Mutations in an antibody Fv designed against ThiS

The target is the thiamine biosynthesis protein ThiS: MTSSSSVHHSLSATPAPAPAASPAPGSSTHTVSVNGQPRDVAAGTTLDTLVTTLTAAPSGVAAAVNETVVPRAEWPGTLLGEGDRVEVLTAVQGG

The starting Fv is: VH: QVQLQESGPGLVKPSQTLSLTCSFSGFSVDASGVLNGWIRQPSGKGLEWLAHIIQKNLKGYNPSLKSRLTISKDTSKNQVSLKITSVTAADTAVYFCARGRFAWLSYDSWGQGTLVTVSS VL: DIQMTQSTSSLSASVGDRVTITCRASQSIGGDLNWYQQKPGKAVKLLIYWASSLQSGVPSRFSGSGSGTDYTLTISSLQQEDFATYFCQQSSYTPLTFGQGTKLEIK

Predicted structure:
């Protein structure tokens, strides 16, 4: 996996400390914040999938991860990880 | 009624830091849906996007310049600033500030531009 | 980086003509395409956003169309004040990138 090809990731210049609690078997979820509210997402969830869950709007939507704006075409390639801070903004309404 | 005014040094020596400020009237830099950015145009050349900032201090930078760029806003003064470190002659350009909408990453109001020349 | 190519660097036309300016992206940008007008001594003006939406205050003779990689700006009846340079800009990928411009000259 190469950072030069697409991703800023939450998983690994230095391994995160072990989780404080064991998740359920087969459970690979991350807790992210979405507009300041905690939300669990499955491991492998992309920003595109999250935004689509929050709004059906075809346009007028912006998203950021960890204070960095992510353009729409980059959403499918943007994996969400534990502790990511996501902002989803619309010109007309929020989520 | 929306007005943008760039302020910059005019002349900067190589290796120094270029500092630019955009002052806005007729809207808040922190308003919902608002995108503020910097674009430059070297003489006789095309437009190059540098950076933008939106509400909640969310930012984007041109990756080719990212190590040298800092964008910031001062909501109390209704200003957005850009710094470019370690300038060279290649940074000589007209610098525009612009306001727009983050939903489309488009710039619907532009300043008139300020020329910055990098010369010994 | 997404390269935006405006294949015509200069275009001559007469007042009243229909003018089409083209812009091609190096990969699909999903309609995330804006058009600007630049005149000497004046602030840059947004004309069209999101490929086909007309910016408030822009005359209805301007329109945009296209999808994927191929986009056009059309001026349905050219006016003297439309002499300018026109730029496309994509907003699908970082960095945001502009076409090199098409200078529209009035015959």
């Amino acid at each position: 996996m190469t950072s030069s090809s697409s991703v800023h990731h939450s998983l690994s210049a230095t391994p995160a400390p072990a989780p404080a609690a064991s998740p359920a078997p087969g459970s690979s979820t991350h807790t992210v914040s979405v507009n300041g509210q905690p939300r669990d997402v499955a491991a492998g969830t992309t920003l595109d999938t999250l935004v689509t869950t929050l709004t059906a709007a075809p346009s007028g939507v912006a998203a950021a991860v960890n204070e960095t704006v992510v353009p729409r075409a980059e959403w499918p390639g943007t994996l969400l990880g534990e502790g990511d801070r996501v902002e989803v903004l619309t010109a007309v309404q929020g989520g | 009624q929306v007005q943008l005014q760039e302020s910059g040094p005019g002349l900067v020596k190589p290796s120094q830091t270029l500092s630019l400020t955009c002052s806005f009237s007729g809207f808040s830099v922190d308003a919902s849906g608002v995108l503020n950015g910097w674009i430059r145009q070297p003489s006789g050349k095309g437009l190059e996007w540098l950076a933008h900032i939106i509400q909640k201090n969310l930012k984007g930078y041109n990756p080719s310049l990212k190590s040298r760029l800092t964008i910031s806003k001062d909501t109390s003064k209704n200003q957005v600033s850009l710094k470019i470190t370690s300038v060279t002659a290649a940074d000589t350009a007209v610098y525009f500030c612009a306001r727009g909408r983050f939903a489309w990453l488009s710039y619907d109001s532009w300043g008139q531009g300020t020329l910055v020349t990098v010369s010994s | 980086d997404i390269q935006m190519t405006q294949s015509t660097s200069s275009l001559s036309a007469s007042v009243g003509d229909r003018v089409t300016i083209t812009c091609r992206a190096s990969q699909s940008i999903g309609g995330d395409l804006n058009w600007y007008q630049q005149k000497p001594g004046k602030a840059v003006k947004l004309l069209i956003y999101w490929a086909s939406s007309l910016q408030s205050g822009v005359p209805s003779r301007f329109s945009g169309s296209g999808s994927g990689t191929d986009y056009t700006l059309t001026i349905s009846s050219l006016q003297q004040e439309d002499f300018a340079t026109y730029f496309c800009q994509q907003s699908s990928y970082t960095p945001l990138t502009f076409g090199q411009g098409t200078k529209l000259e009035i015959k």

Every structure and binding change here comes from computation, and none from experiment. Binder residues are marked VH or VL and numbered sequentially along each chain, not by an antibody scheme. Each step mutates the parent, meaning the best design so far.

The site includes a largely nonpolar strand surface, formed by target Ala62, Ala64 and Leu89, and a loop carrying Glu67, Val69 and Pro71. CDR-H2 and CDR-H3 cover this area, with VH Lys56 forming a salt bridge to target Glu87. CDR-L3 meets a helix at target Ala73 and Glu74, while CDR-L2 touches target Ser59.

Step 1. Does VH Lys59 to Trp, with VL Ser92 to Trp, make the modelled binder stickier to the target?

Prediction: No, less sticky. In the parent, VH Lys59 pairs backbone to backbone with target Glu67 and Val69, and VL Ser92 grazes target Pro71, Ala73 and Glu74. Two bulky rings may crowd the interface, but the variant has no reliable pose to confirm this.

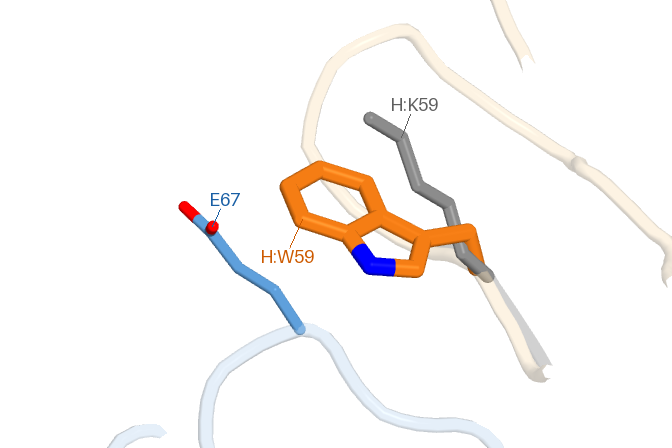
VH Lys59 to Trp, overlaid on the parent's pose near target Glu67, with the old side chain gray, the new one orange and the target blue. These views use one predicted model apiece and draw its polar contacts as dashes; the text follows the consensus of the predictions, so the two can differ.

Step 2. Is VH Leu58 to Met, with VH Phe102 to Arg, likely to make the binder stickier?

Prediction: No, likely far less sticky. VH Leu58 rests against target Ala64, Glu67 and Glu87, and VH Phe102 covers target Ala62 and Leu89. The variant cannot be placed with confidence. Putting arginine's charge on a nonpolar patch is plausibly costly, though methionine may contribute.

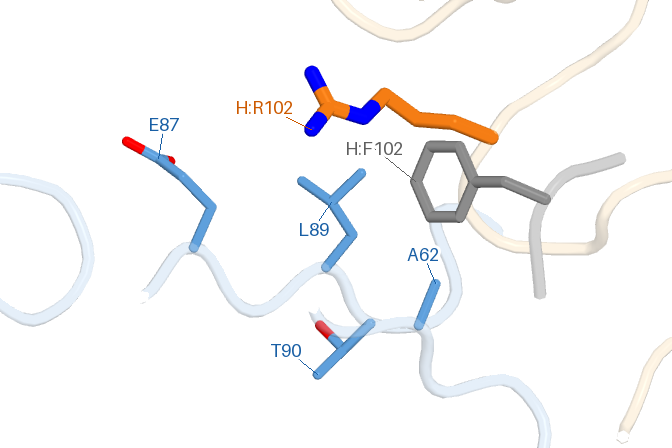
VH Phe102 to Arg, with target Ala62, Glu87, Leu89 and Thr90.

Step 3. Given VH Leu58 to Tyr and VH Phe102 to Thr, would the binder be expected to hold the target more firmly?

Prediction: No, less firmly. The new contacts are uncertain. Threonine may be too short to cover target Ala62 and Leu89 as phenylalanine does, and tyrosine may be too large for leucine's place beside target Ala64.

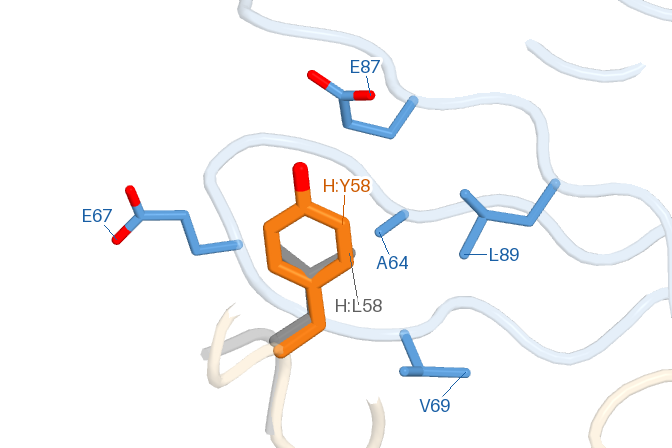
VH Leu58 to Tyr, with target Ala64, Glu67, Val69, Glu87 and Leu89.

Step 4. Is predicted binding preserved, improved, or reduced following VH Leu58 to Tyr and VL Tyr93 to Arg?

Prediction: Reduced. The parent's VL Tyr93 lies against target Ala73 and Glu74. Arginine might seem a natural partner for that glutamate, but no dependable pose emerges to show such a pairing. VH Tyr58 features in another loss, again without being isolated.

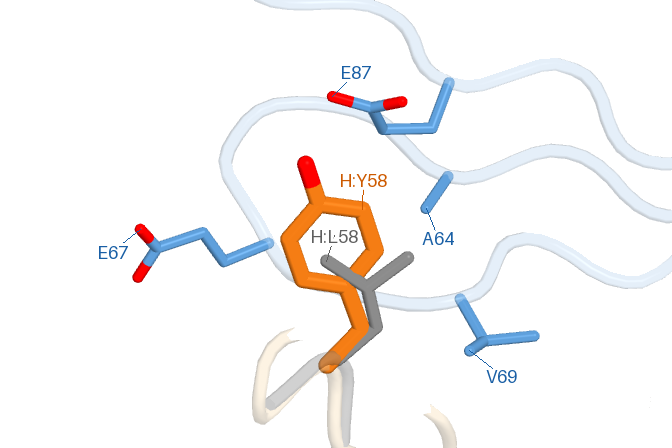
VH Leu58 to Tyr, overlaid on the parent's pose near target Ala64, Glu67, Val69 and Glu87.

Step 5. Does VL Trp50 to Tyr make the modelled binder stickier?

Prediction: Yes, stickier. Tryptophan at this CDR-L2 position touches target Ser59, whereas tyrosine makes no lasting target contact. The contacts do not explain the gain, although a smaller ring may be easier to accommodate. This variant becomes the parent.

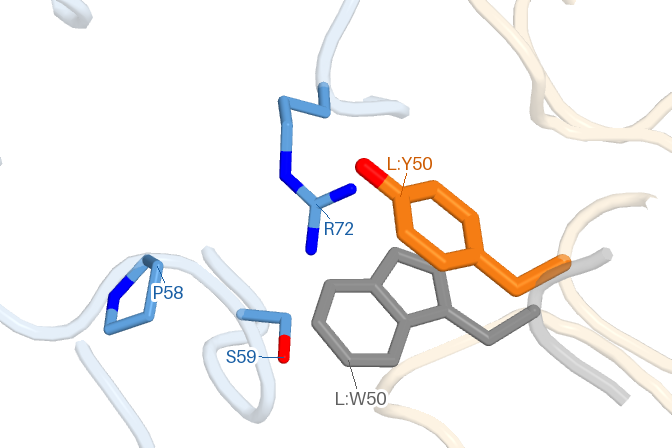
VL Trp50 to Tyr, with target Pro58, Ser59 and Arg72.

Step 6. Is VH Leu58 to Arg, with VL Thr94 to Ile, likely to make the binder stickier?

Prediction: No, likely much less sticky. In this parent, VH Leu58 reaches target Leu89 as well as Ala64, Glu67 and Glu87, and the VL Thr94 backbone hydrogen-bonds to target Glu74. The variant's placement is unresolved. Despite the nearby acids, VH position 58 may need nonpolar packing more than positive charge, but isoleucine could share the blame.

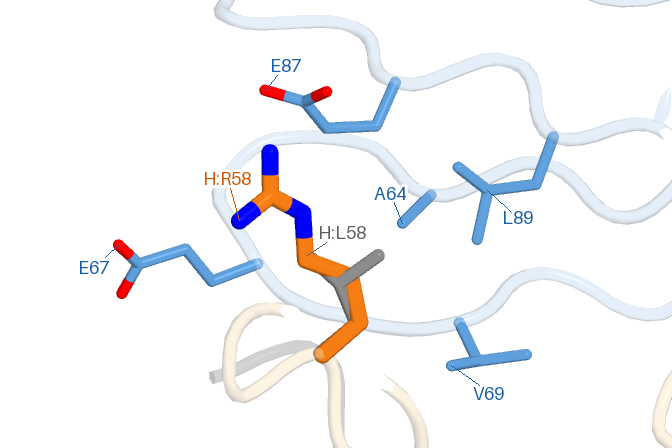
VH Leu58 to Arg, overlaid on the parent's pose near target Ala64, Glu67, Glu87 and Leu89.

Step 7. With VH Phe102 to Met and VH Leu105 to Met, would the binder be expected to hold on more firmly?

Prediction: No, less firmly. Both CDR-H3 positions keep their partners: target Ala62, Leu89, Thr90 and Ala91 for VH Met102, and target Pro71 for VH Met105. The contacts therefore leave the loss unexplained, though flexible methionine can cost more to fix in place.

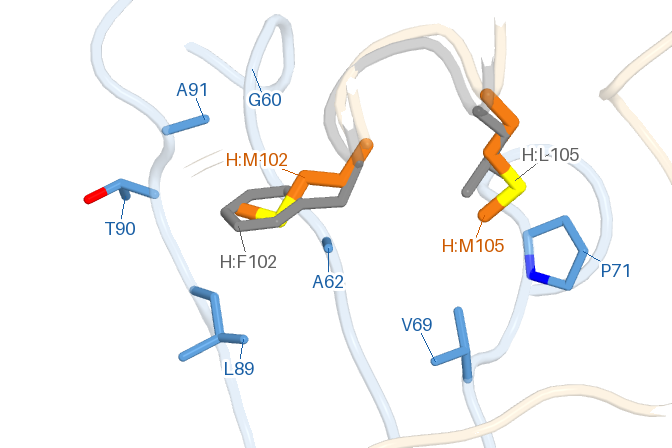
VH Phe102 to Met and VH Leu105 to Met, with target Ala62, Pro71, Leu89, Thr90 and Ala91.

Step 8. Is predicted binding preserved, improved, or reduced following VH His52 to Met and VH Lys59 to Thr?

Prediction: Improved. VH His52 only brushes target Val69, while methionine settles against it, a nonpolar match that may explain the gain. VH Thr59 keeps the backbone bonds to target Glu67 and Val69. Elsewhere, VH Ser32 gains a hydrogen bond to the target Val92 backbone and VL Thr94 meets target Pro71, while contacts from VH Phe102 to target Thr90 and VH Ala103 to target Gly60 lapse. Neither mutation is tested alone, and both carry forward.

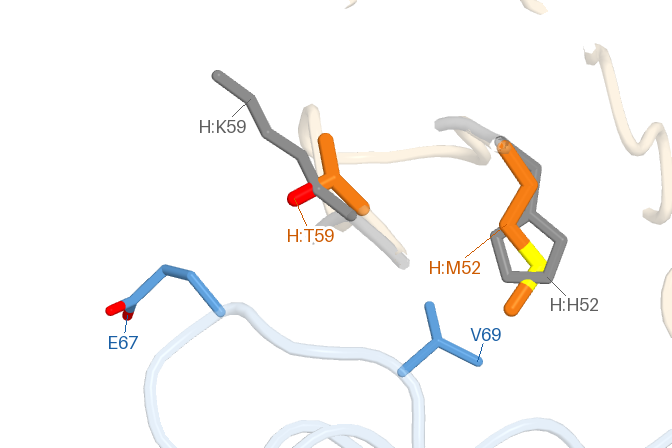
VH Lys59 to Thr and VH His52 to Met, with target Glu67 and Val69.

Step 9. Does VH Leu58 to Asp, with VH Arg99 to Glu, make the modelled binder stickier?

Prediction: No, far less sticky. VH Asp58 still touches target Ala64 and Glu67 but loses Glu87 and Leu89. The VH Ser32 hydrogen bond also goes, although VH Ala103 regains target Gly60. A short acid near two glutamates probably brings repulsion and poorer packing. VH position 99 has no stable target contact in either form, but could act indirectly.

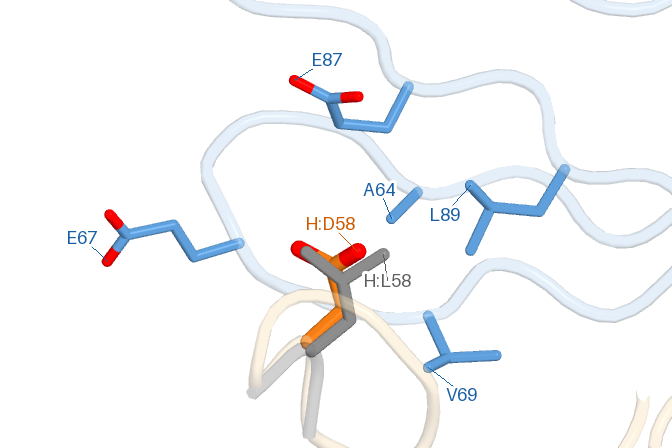
VH Leu58 to Asp, with target Ala64, Glu67, Glu87 and Leu89.

Step 10. Is VH Phe102 to Tyr, with VL Ser92 to Asp, likely to make the binder stickier?

Prediction: No, likely about the same. VH Tyr102 keeps target Ala62 and Leu89 but gives up Val61 and Ala91, while VL Asp92 rests on target Ala73, which serine only skims. VH Ala103 picks up target Gly60, and VL Thr94 leaves target Pro71. These shifts may cancel, and the parent stays.

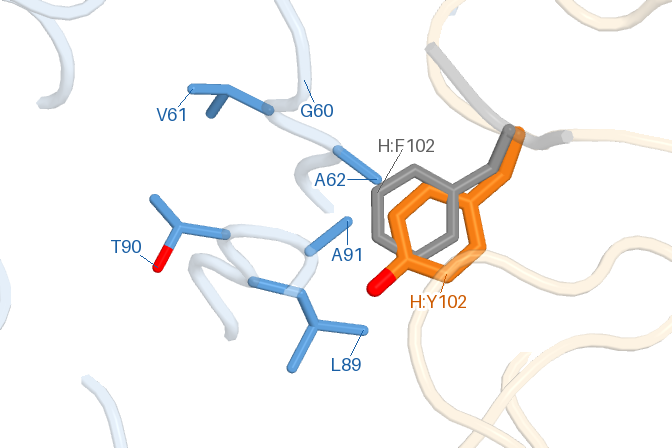
VH Phe102 to Tyr, with target Val61, Ala62, Leu89 and Ala91.

Step 11. Given VH Gln55 to Pro and VH Arg101 to Asp, would the binder be expected to hold on more firmly?

Prediction: Yes, more firmly. VH Gln55 hardly reaches target Leu89, whereas proline lays its nonpolar ring against it and may also stiffen CDR-H2. VH Arg101 grazes target Gly94, and aspartate has no steady target partner. Nearby, VH Ala103 and VH Trp104 gain contacts with target Gly60 and Ser59, respectively. Either mutation could be responsible, and both enter the parent.

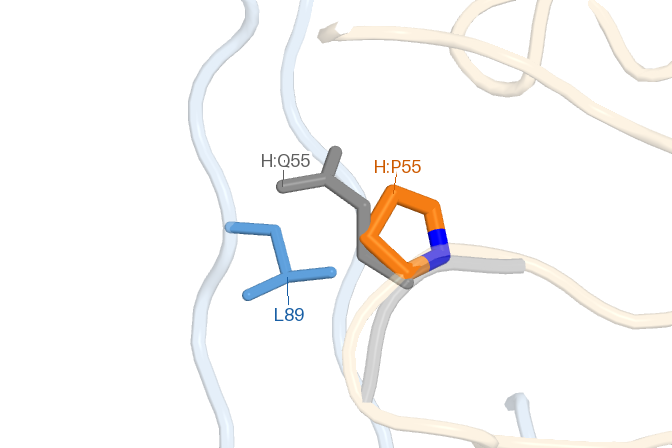
VH Gln55 to Pro, with target Leu89.

Step 12. Is predicted binding preserved, improved, or reduced following VH Phe102 to Met alone?

Prediction: Preserved. Methionine still covers target Ala62 and Leu89, trading Val61 and Ala91 for Thr90, so an aromatic ring seems dispensable. This points toward VH Met105 as the trouble in step 7, although the parent differs. VH Phe102 is retained.

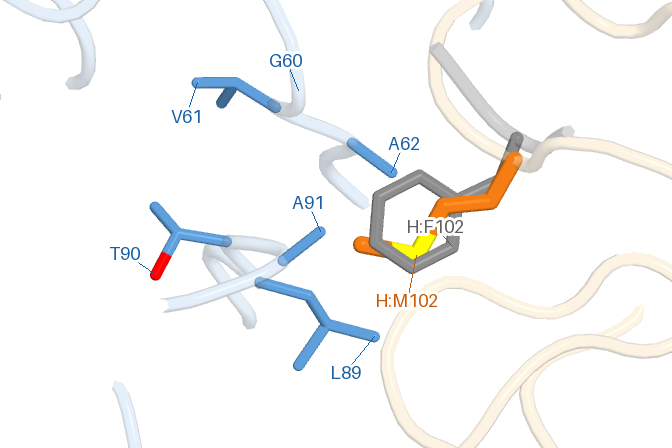
VH Phe102 to Met, with target Val61, Ala62, Leu89, Thr90 and Ala91.

Step 13. Does VH Ile54 to Phe, with VL Thr94 to Leu, make the modelled binder stickier?

Prediction: No, less sticky. VH Phe54 keeps target Val69 but exchanges Leu89 for Ala62. VL Leu94 retains both the contact with target Pro71 and its backbone bond to target Glu74. Altered packing at VH position 54 is the more visible suspect, but it is not isolated.

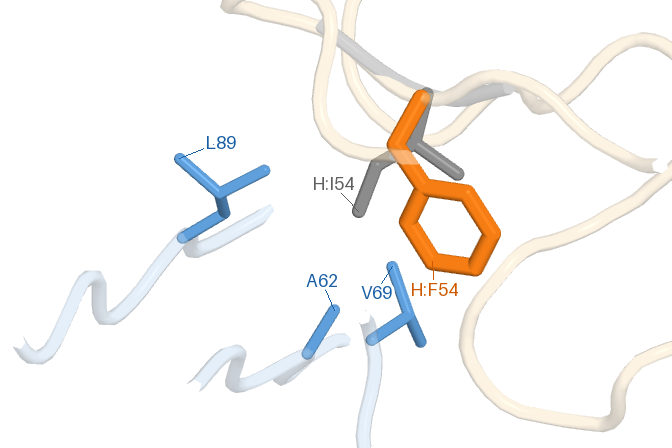
VH Ile54 to Phe, with target Ala62, Val69 and Leu89.

Step 14. Is VH Gly33 to Ile, with VL Ser92 to Thr, likely to make the binder stickier?

Prediction: No, likely far less sticky. Glancing contacts become closer ones, with VH Ile33 against target Ala91 and VL Thr92 against target Ala73. Yet VH Ser32 loses its hydrogen bond to target Val92. Replacing glycine may distort CDR-H1 at a cost that added packing cannot repay.

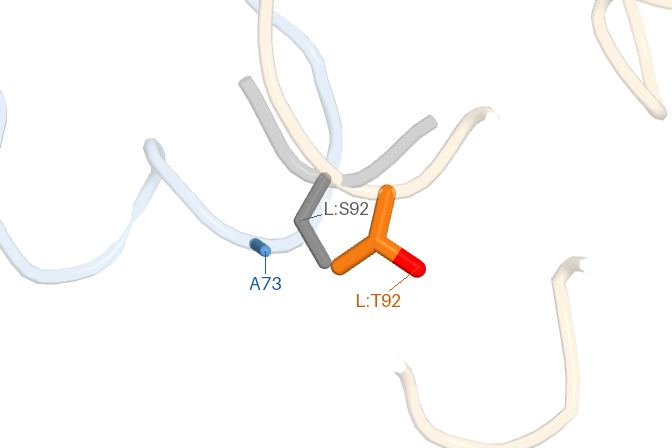
VL Ser92 to Thr, with target Ala73.

Step 15. With VH Gly33 to Lys and VH Leu105 to Asp, would the binder be expected to hold on more firmly?

Prediction: No, less firmly. VH Lys33 leans on target Ala91, and the VH Ser32 hydrogen bond again disappears. VH Asp105 loses leucine's nonpolar contact with target Pro71, while VH Phe102 shifts from target Val61 to Thr90. Both mutations plausibly contribute.

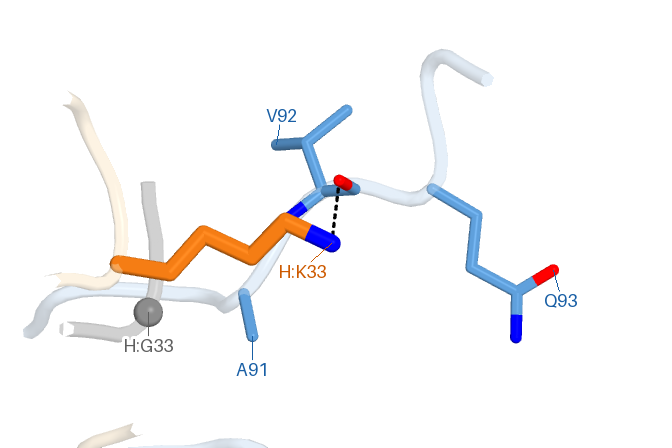
VH Gly33 to Lys, with target Ala91, Val92 and Gln93.

Step 16. Is predicted binding preserved, improved, or reduced following VL Tyr93 to Met?

Prediction: Preserved. Methionine lies against target Glu74 just as tyrosine does, suggesting that this contact needs neither the ring nor its hydroxyl. The parent stays.

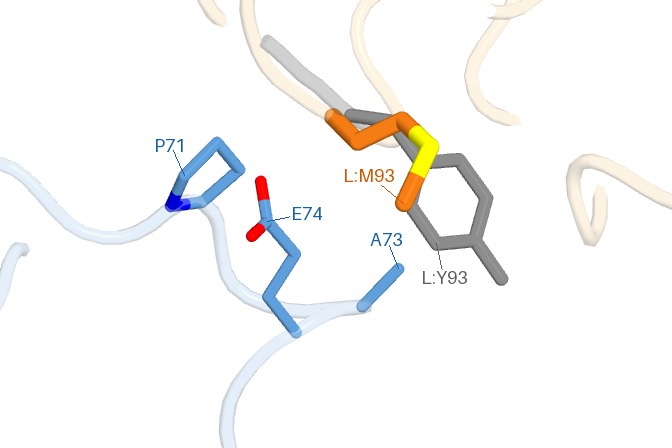
VL Tyr93 to Met, with target Pro71, Ala73 and Glu74.

The best design overall comes from step 11 and combines VL Trp50 to Tyr with VH His52 to Met, Gln55 to Pro, Lys59 to Thr and Arg101 to Asp. It is predicted to bind far better than the start, with a confidently modelled interface.

Its sequence is: VH: QVQLQESGPGLVKPSQTLSLTCSFSGFSVDASGVLNGWIRQPSGKGLEWLAMIIPKNLTGYNPSLKSRLTISKDTSKNQVSLKITSVTAADTAVYFCARGDFAWLSYDSWGQGTLVTVSS VL: DIQMTQSTSSLSASVGDRVTITCRASQSIGGDLNWYQQKPGKAVKLLIYYASSLQSGVPSRFSGSGSGTDYTLTISSLQQEDFATYFCQQSSYTPLTFGQGTKLEIK

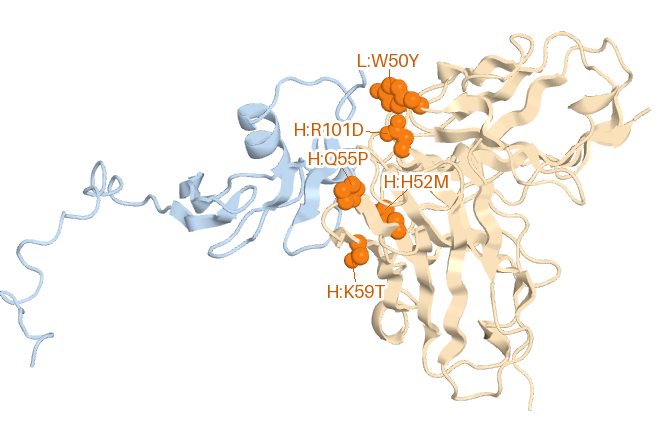
The whole final complex, with the target pale blue, the binder pale orange and side chains that differ from the start as orange spheres.

The predictions favor a binder that covers target Ala62, Ala64, Val69 and Leu89 with well-fitted nonpolar side chains. CDR-H2 supplies VH Met52, Ile54, Pro55 and Leu58. CDR-H3 supplies VH Phe102, where methionine serves about equally, and VH Leu105 against target Pro71. Polar links surround this packing: VH Lys56 to target Glu87, the VH Thr59 backbone to target Glu67 and Val69, VH Ser32 to the target Val92 backbone, and the VL Thr94 backbone to target Glu74. Tyrosine is favored over tryptophan at VL position 50, while VL position 93 accepts tyrosine or methionine.

The warnings are less certain, because each comes from paired mutations. The predictions disfavor replacing VH Leu58, particularly with a charged residue, and putting arginine or threonine at VH position 102, aspartate or methionine at VH position 105, phenylalanine at VH position 54, or a large side chain in place of VH Gly33.